User: The target is FabZ, the 3-hydroxyacyl-[acyl-carrier-protein] dehydratase of bacterial fatty acid synthesis.

Target sequence: MLTNLDIRRIIPHRYPFLLVDRIIELEPGKRAVGIKNVTANEPFFQGHFPDYPIMPGVLIVEALAQTAGIAANAEAAQTDGQNGEAKLGVFAGIDGMKFKKQVMPGDVLRLEAEILSSKMGIVKAKVRAAVDDKTAAEGEIRFAMTTVKKQA

Starting 75-residue minibinder: SILELEILSQEEVEKKGGYTLYKARAREVNSGEEYNMFIIADDNNDGKIVKVLLVDDFSDQAIDLARQFLRYLAQ

The two are predicted to dock like this:
Amino acid sequence: MLTNLDIRRIIPHRYPFLLVDRIIELEPGKRAVGIKNVTANEPFFQGHFPDYPIMPGVLIVEALAQTAGIAANAEAAQTDGQNGEAKLGVFAGIDGMKFKKQVMPGDVLRLEAEILSSKMGIVKAKVRAAVDDKTAAEGEIRFAMTTVKKQA
Amino acid sequence: SILELEILSQEEVEKKGGYTLYKARAREVNSGEEYNMFIIADDNNDGKIVKVLLVDDFSDQAIDLARQFLRYLAQ
């Protein structure tokens, strides 16, 4: 089990984009299971939606990508804090992502990620987010850790 | 490993709440591989990049996803 403090040693995400509260299962390089508590005072509920709070699908995918990033990078933890500039680049075009149920205040997300491949810095993962053993979102994602420099 | 990306071109898509969303083309400096991406920059922090989305293409679905991240940041 990894605490939120342990997670910060593995991936570069920080407030307010670090969404994974803890890791409850970890096979380094292979798979991870994370937990996100979805609470009534999450900042994203202000705009989504004022009269009907639903966790945005984009943030469910972000939490899954962070869980997959933890699985993929667990053995590189000691170098993770060297530069706070790396960003998780999630491939958009959510082909193969299906959103099956709304996620609302009071839900606890079980974030499941299994690494399918890792080639030339691009990681592909099979992912599933569940509430009470019912799938809220599932599919495949690709991601990479990136640094970006502007060309003058 | 980390992809080191150098921006080849960028185009502003939308500004909201002190952030700017860009469409960009970038090149990974070691491999030469090129990528399409969205970038969100914090206009009040010297354009510091706060979010990167790599995409296969700039489809309407990909643009909508990027705009959702912008709206979240601009809250």

What is the site like?

Model: All structures and binding effects here are computed, not measured. The binder's first strand pairs with the backbone of target Met145, Thr147 and Lys149, and its fourth with target Val90 and Ala92. Its helix covers a largely nonpolar target patch including Phe17, Phe44, Val58 and Leu59. Each variant is made from the best design so far, the baseline.

User: Is the L3V, V52R, L53F variant likely to gain or lose affinity?

Model: Likely neither, so the baseline stays. In the binder's first strand, Val3 keeps the backbone hydrogen bond to target Met145 but loses the one to Thr147. In its fourth, Arg52 trades target Gly89 for Phe91, and the larger Phe53 reaches target Val58 and Ile94. Added packing may offset weaker pairing of the first strand.

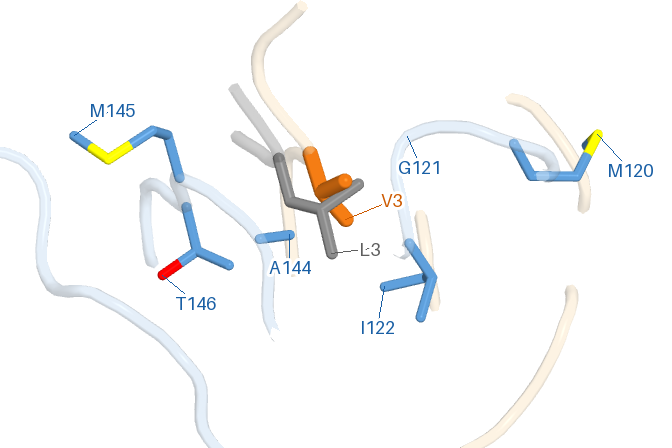
L3V near target Ala144, Met145 and Thr146, with the old side chain gray, the new one orange and target residues blue. Here and below, any dashes link polar atoms that lie close in one sampled model; the discussion ignores those that don't recur across predictions.

User: Is V50K, Q68Y, F69R a stronger binder than the baseline?

Model: No, it is predicted weaker, with no reliable pose. Binder Val50 and Gln68 only graze the target in the baseline, whereas helix residue Phe69 rests against target Val58 and Glu62. Arginine might suit the glutamate, but perhaps not its nonpolar surroundings.

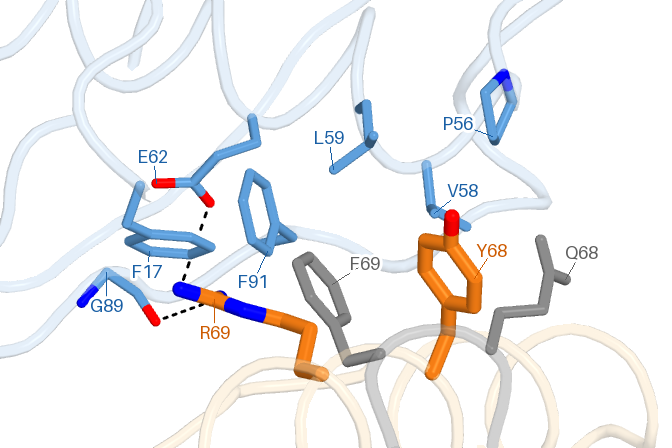
F69R and Q68Y near target Phe17, Val58, Leu59 and Glu62.

User: Is Q68V, Q75N predicted to be the better binder?

Model: No, predicted worse, and its placement is uncertain. Binder Gln68 and the terminal Gln75 originally just brush the target, so contacts explain little. Valine's low helix propensity may contribute.

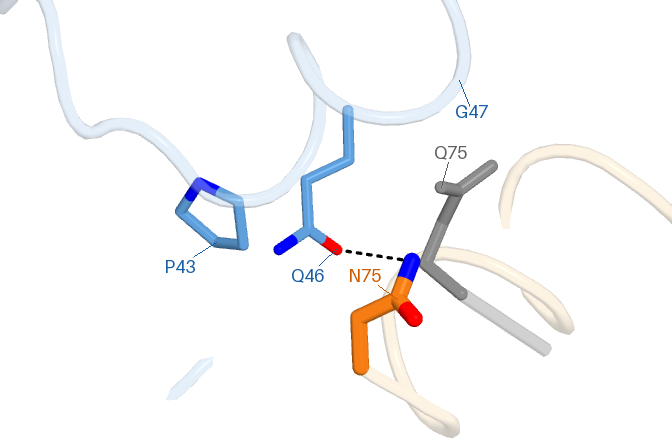
Q75N near target Pro43, Gln46 and Gly47.

User: What do L5G and D56Y do to affinity?

Model: They sharply lower predicted affinity, leaving no dependable pose. Binder Leu5 normally lies against target Thr146 and Val148, while the binder's loop residue Asp56 forms a salt bridge with target Arg142. Glycine removes a side chain and may loosen the strand, and tyrosine removes the charge. Either could matter.

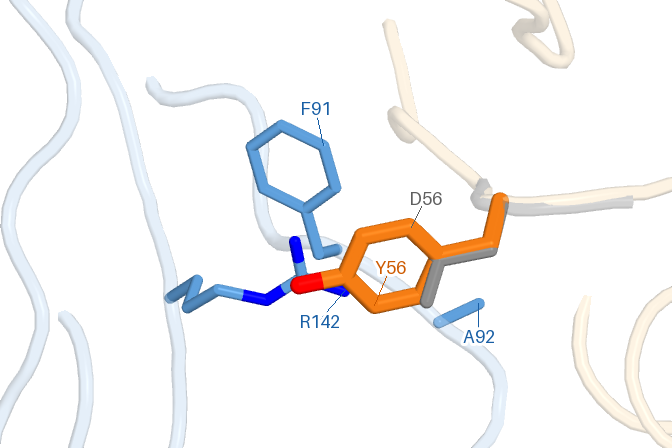
D56Y, laid onto the earlier design's pose, near target Phe91, Ala92 and Arg142.

User: Is I2E, L5F, I49V worth pursuing for binding?

Model: No, it is expected to bind worse. Binder Glu2 gives up isoleucine's packing against target Met145 and Thr146, binder Phe5 retains only target Val148, and binder Val49 loses that same valine. The pose shifts, and binder positions 3 and 5 lose their backbone hydrogen bonds. New fourth-strand contacts apparently fail to compensate.

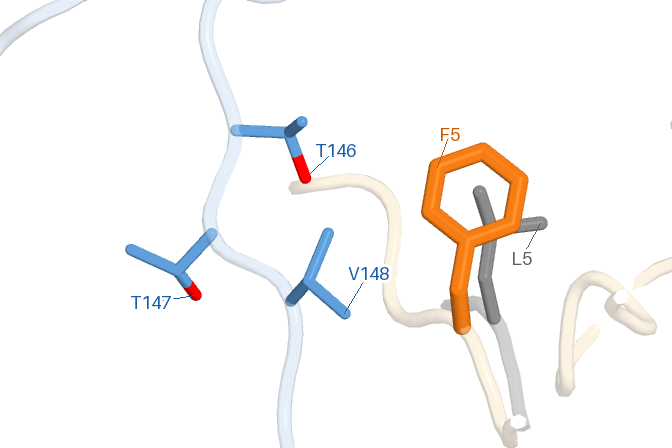
L5F near target Thr146, Thr147 and Val148, with the old binder laid onto the new pose.

User: Would L3Y, V55Y and Q68M tighten or loosen the grip?

Model: Loosen it greatly, by prediction, with no trustworthy pose. In the baseline, binder Leu3 meets target Ala144 and Thr146, and binder Val55 meets target Ala92. Tyrosines may be too bulky beside these paired strands, though the helix mutation could also contribute.

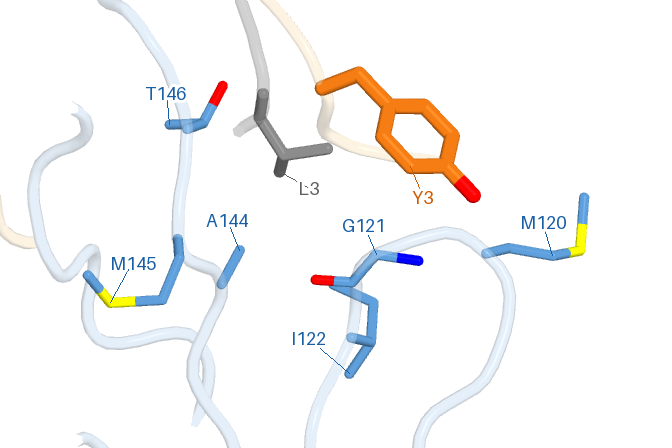
L3Y near target Ile122, Ala144 and Thr146.

User: Is Y35L, M37F, Q68L likely to gain or lose affinity?

Model: Likely to lose a great deal, and its contacts cannot be assigned. On the baseline's third strand, Tyr35 skims target Phe91 and Ile122, and Met37 touches target Val148. A rigid ring may not fit where flexible methionine does, but the binder also loses a ring at 35 and a polar group at 68.

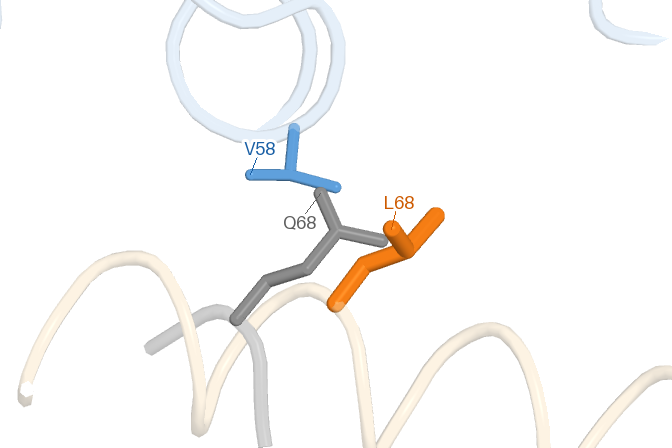
Q68L near target Val58.

User: Is L8I, L65M a stronger binder than the baseline?

Model: Yes, predicted stronger, and both mutations enter the baseline. Binder Ile8 makes a backbone hydrogen bond to target Gln151, which leucine only grazes. On the helix, Met65 keeps leucine's contacts with target Val58 and Ala92, and binder Leu53 now settles against target Val90. Isoleucine's preference for strands and methionine's flexibility may each help.

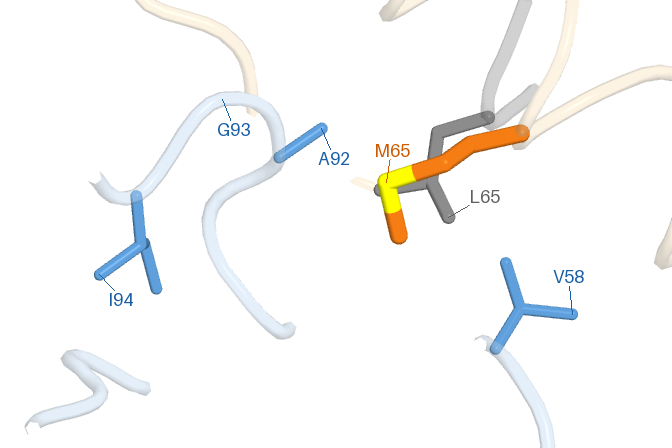
L65M near target Val58, Ala92 and Ile94.

User: Is E4F, V50A predicted to be the better binder?

Model: No, predicted worse. Binder Phe4 leans on target Thr147 more than glutamate does, while binder Ala50, like valine, hardly reaches target Phe17 and Lys87. These contacts do not explain the loss.

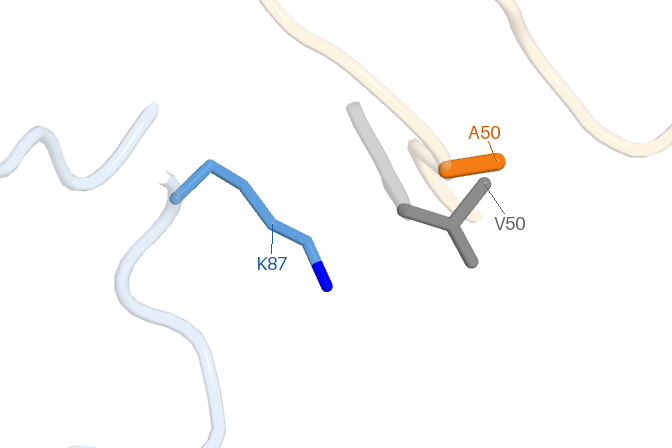
V50A near target Lys87.

User: What do I49V and M65L do to affinity?

Model: They lower computed affinity. The shorter Val49 in the binder's loop keeps target Val148 but loses Lys150. Binder Leu65 touches the same residues as methionine, yet binder Tyr72 loses its hydrogen bond to the backbone of target Pro16. This fits a preference for Met65 without isolating it.

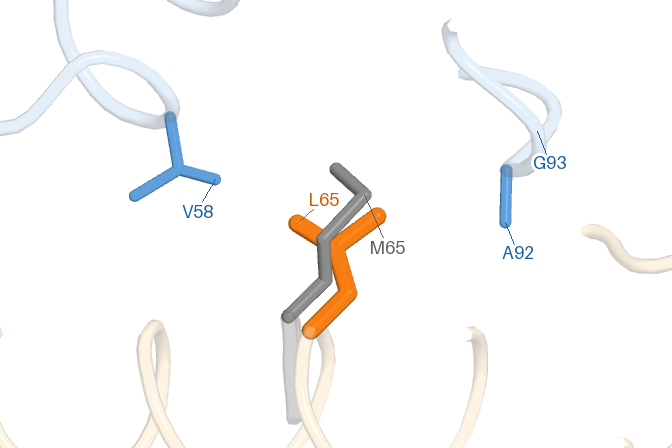
M65L near target Val58, Ala92 and Gly93.

User: Is L5F, Q68E, F69Y worth pursuing for binding?

Model: No, it is predicted to bind far worse. Binder Phe5 keeps leucine's contacts, but binder Leu3 and Met37 lose target Thr146 and Val148, respectively. On the helix, Glu68 still meets target Val58, while Tyr69 loses target Phe17. A new charge and hydroxyl may suit this greasy patch poorly.

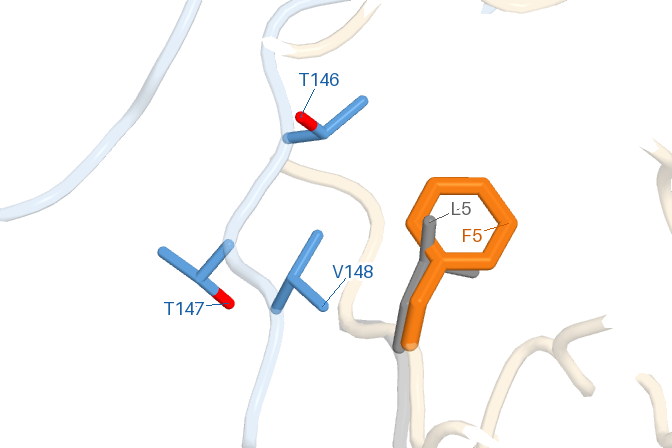
L5F near target Thr146, Thr147 and Val148.

User: Would E6V, E34I and G47D tighten or loosen the grip?

Model: Tighten it, as modelled, so all three join the baseline. Binder Val6 rests against target Gln151, whereas glutamate only skims target Lys149, and valine may also steady the strand. Binder position 34 has no lasting target contact either way. The gain comes although binder Asp47 loses glycine's backbone hydrogen bond to target Lys150 and binder Met37 loses target Val148, so contacts explain it only partly.

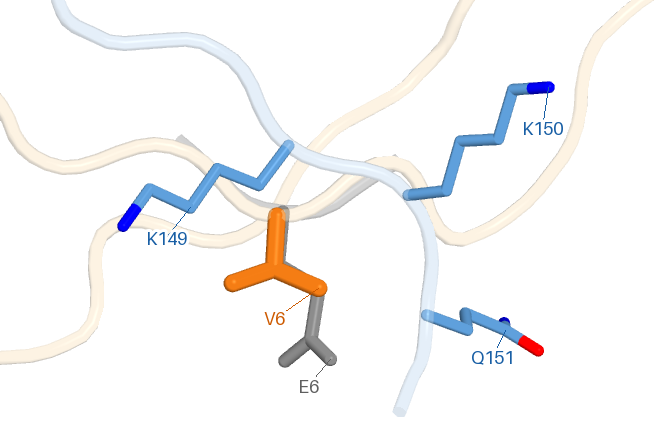
E6V near target Lys149, Lys150 and Gln151.

User: Is I2E, L5F, M65I likely to gain or lose affinity?

Model: Likely to lose heavily. Binder Glu2 swaps packing against target Met145 and Thr146 for a salt bridge with target Lys87, while binder Phe5 preserves leucine's contacts. Binder Ile65 keeps target Val58 but trades Ala92 for Ile94. The salt bridge may not repay the lost packing, and branched isoleucine may fit the helix less well.

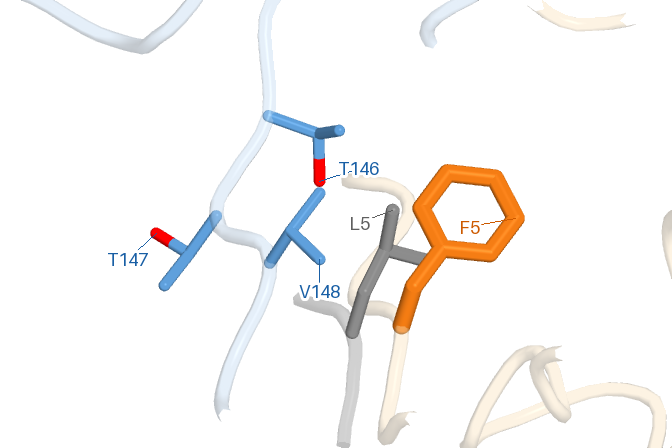
L5F beside target Thr146, Thr147 and Val148.

User: Is L3Y, D56M a stronger binder than the baseline?

Model: No, predicted much weaker, with no settled placement. Binder Met56 cannot replace aspartate's salt bridge to target Arg142, and binder Tyr3 may crowd leucine's spot by target Ala144 and Thr146. Both echo earlier losses, but neither mutation appears alone.

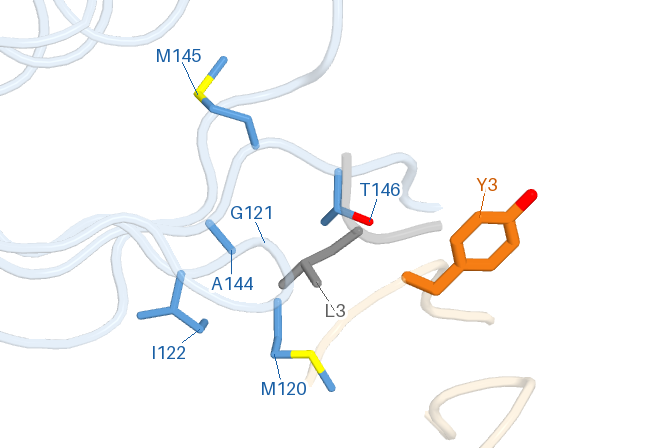
L3Y beside target Ile122, Ala144 and Thr146.

User: Is I49D, L73F predicted to be the better binder?

Model: No, predicted worse. Binder Asp49 gives up isoleucine's nonpolar contact with target Val148 and makes a backbone hydrogen bond to target Lys87. Near the helix end, Phe73 keeps target Phe17 but loses Pro16. The lost packing may outweigh the new bonding.

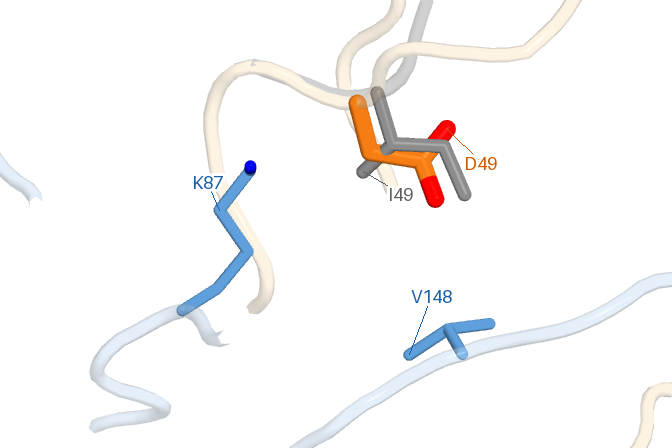
I49D near target Lys87 and Val148.

User: What do Y35F, L54I and Y72F do to affinity?

Model: They lower predicted affinity greatly. Binder Phe35 loses target Phe91 and Ile122, and binder Ile54 keeps its strand pairing but loses target Gly89. Lacking the hydroxyl, binder Phe72 loses the hydrogen bond to target Pro16, along with packing against target Pro16 and Phe17. Each conservative mutation thus sheds contacts, and the costs may add up.

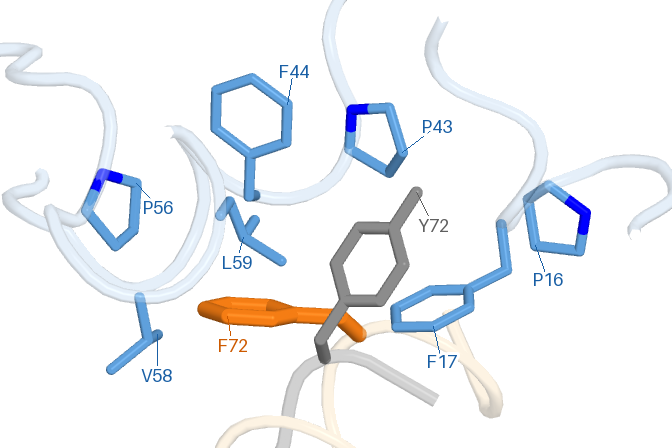
Y72F near target Pro16, Phe17, Phe44 and Leu59.

User: Which design is best overall?

Model: The one carrying E6V, L8I, E34I, G47D and L65M. It is predicted to bind far better than the start, with a confidently modelled interface.

Final sequence: SILELVIISQEEVEKKGGYTLYKARAREVNSGEIYNMFIIADDNNDDKIVKVLLVDDFSDQAIDMARQFLRYLAQ

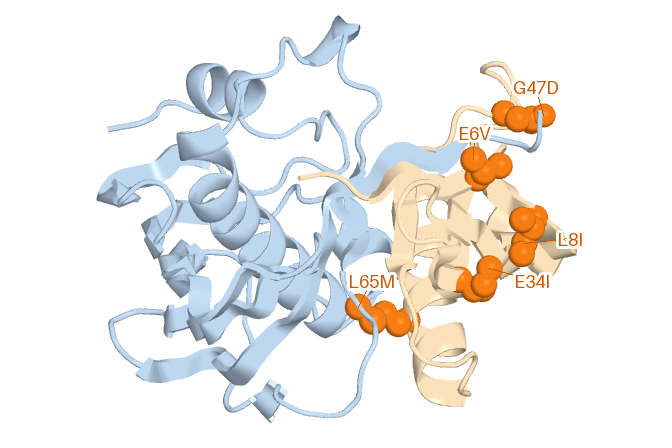
The final complex, with the target pale blue, the binder pale orange and side chains that differ from the start as orange spheres.

User: What does this target want from a binder?

Model: The predictions favor two paired strands with aliphatic side chains. Binder Ile2, Leu3, Leu5 and Ile7 follow target Ala144 to Lys149, supported by binder Ile49, while binder Val52 to Leu54 lie along target Gly89 to Ala92. Strand-friendly Val6 and Ile8 in the binder accompany the gains.

On the binder's helix, they favor flexible Met65, neutral Gln68 and nonpolar Phe69 and Leu73 over the patch around target Phe17 and Val58. Polar anchors complete the fit: binder Tyr72 bonds to target Pro16, and binder Lys51 and Asp56 pair with target Glu62 and Arg142.

Since mutations come in groups, individual preferences remain inferences. The predictions disfavor variants with aromatics at binder positions 3 or 5, glycine at 5, glutamate at 2, valine or aspartate at 49, or replacements for Asp56, Gln68, Phe69, Tyr35 or Tyr72.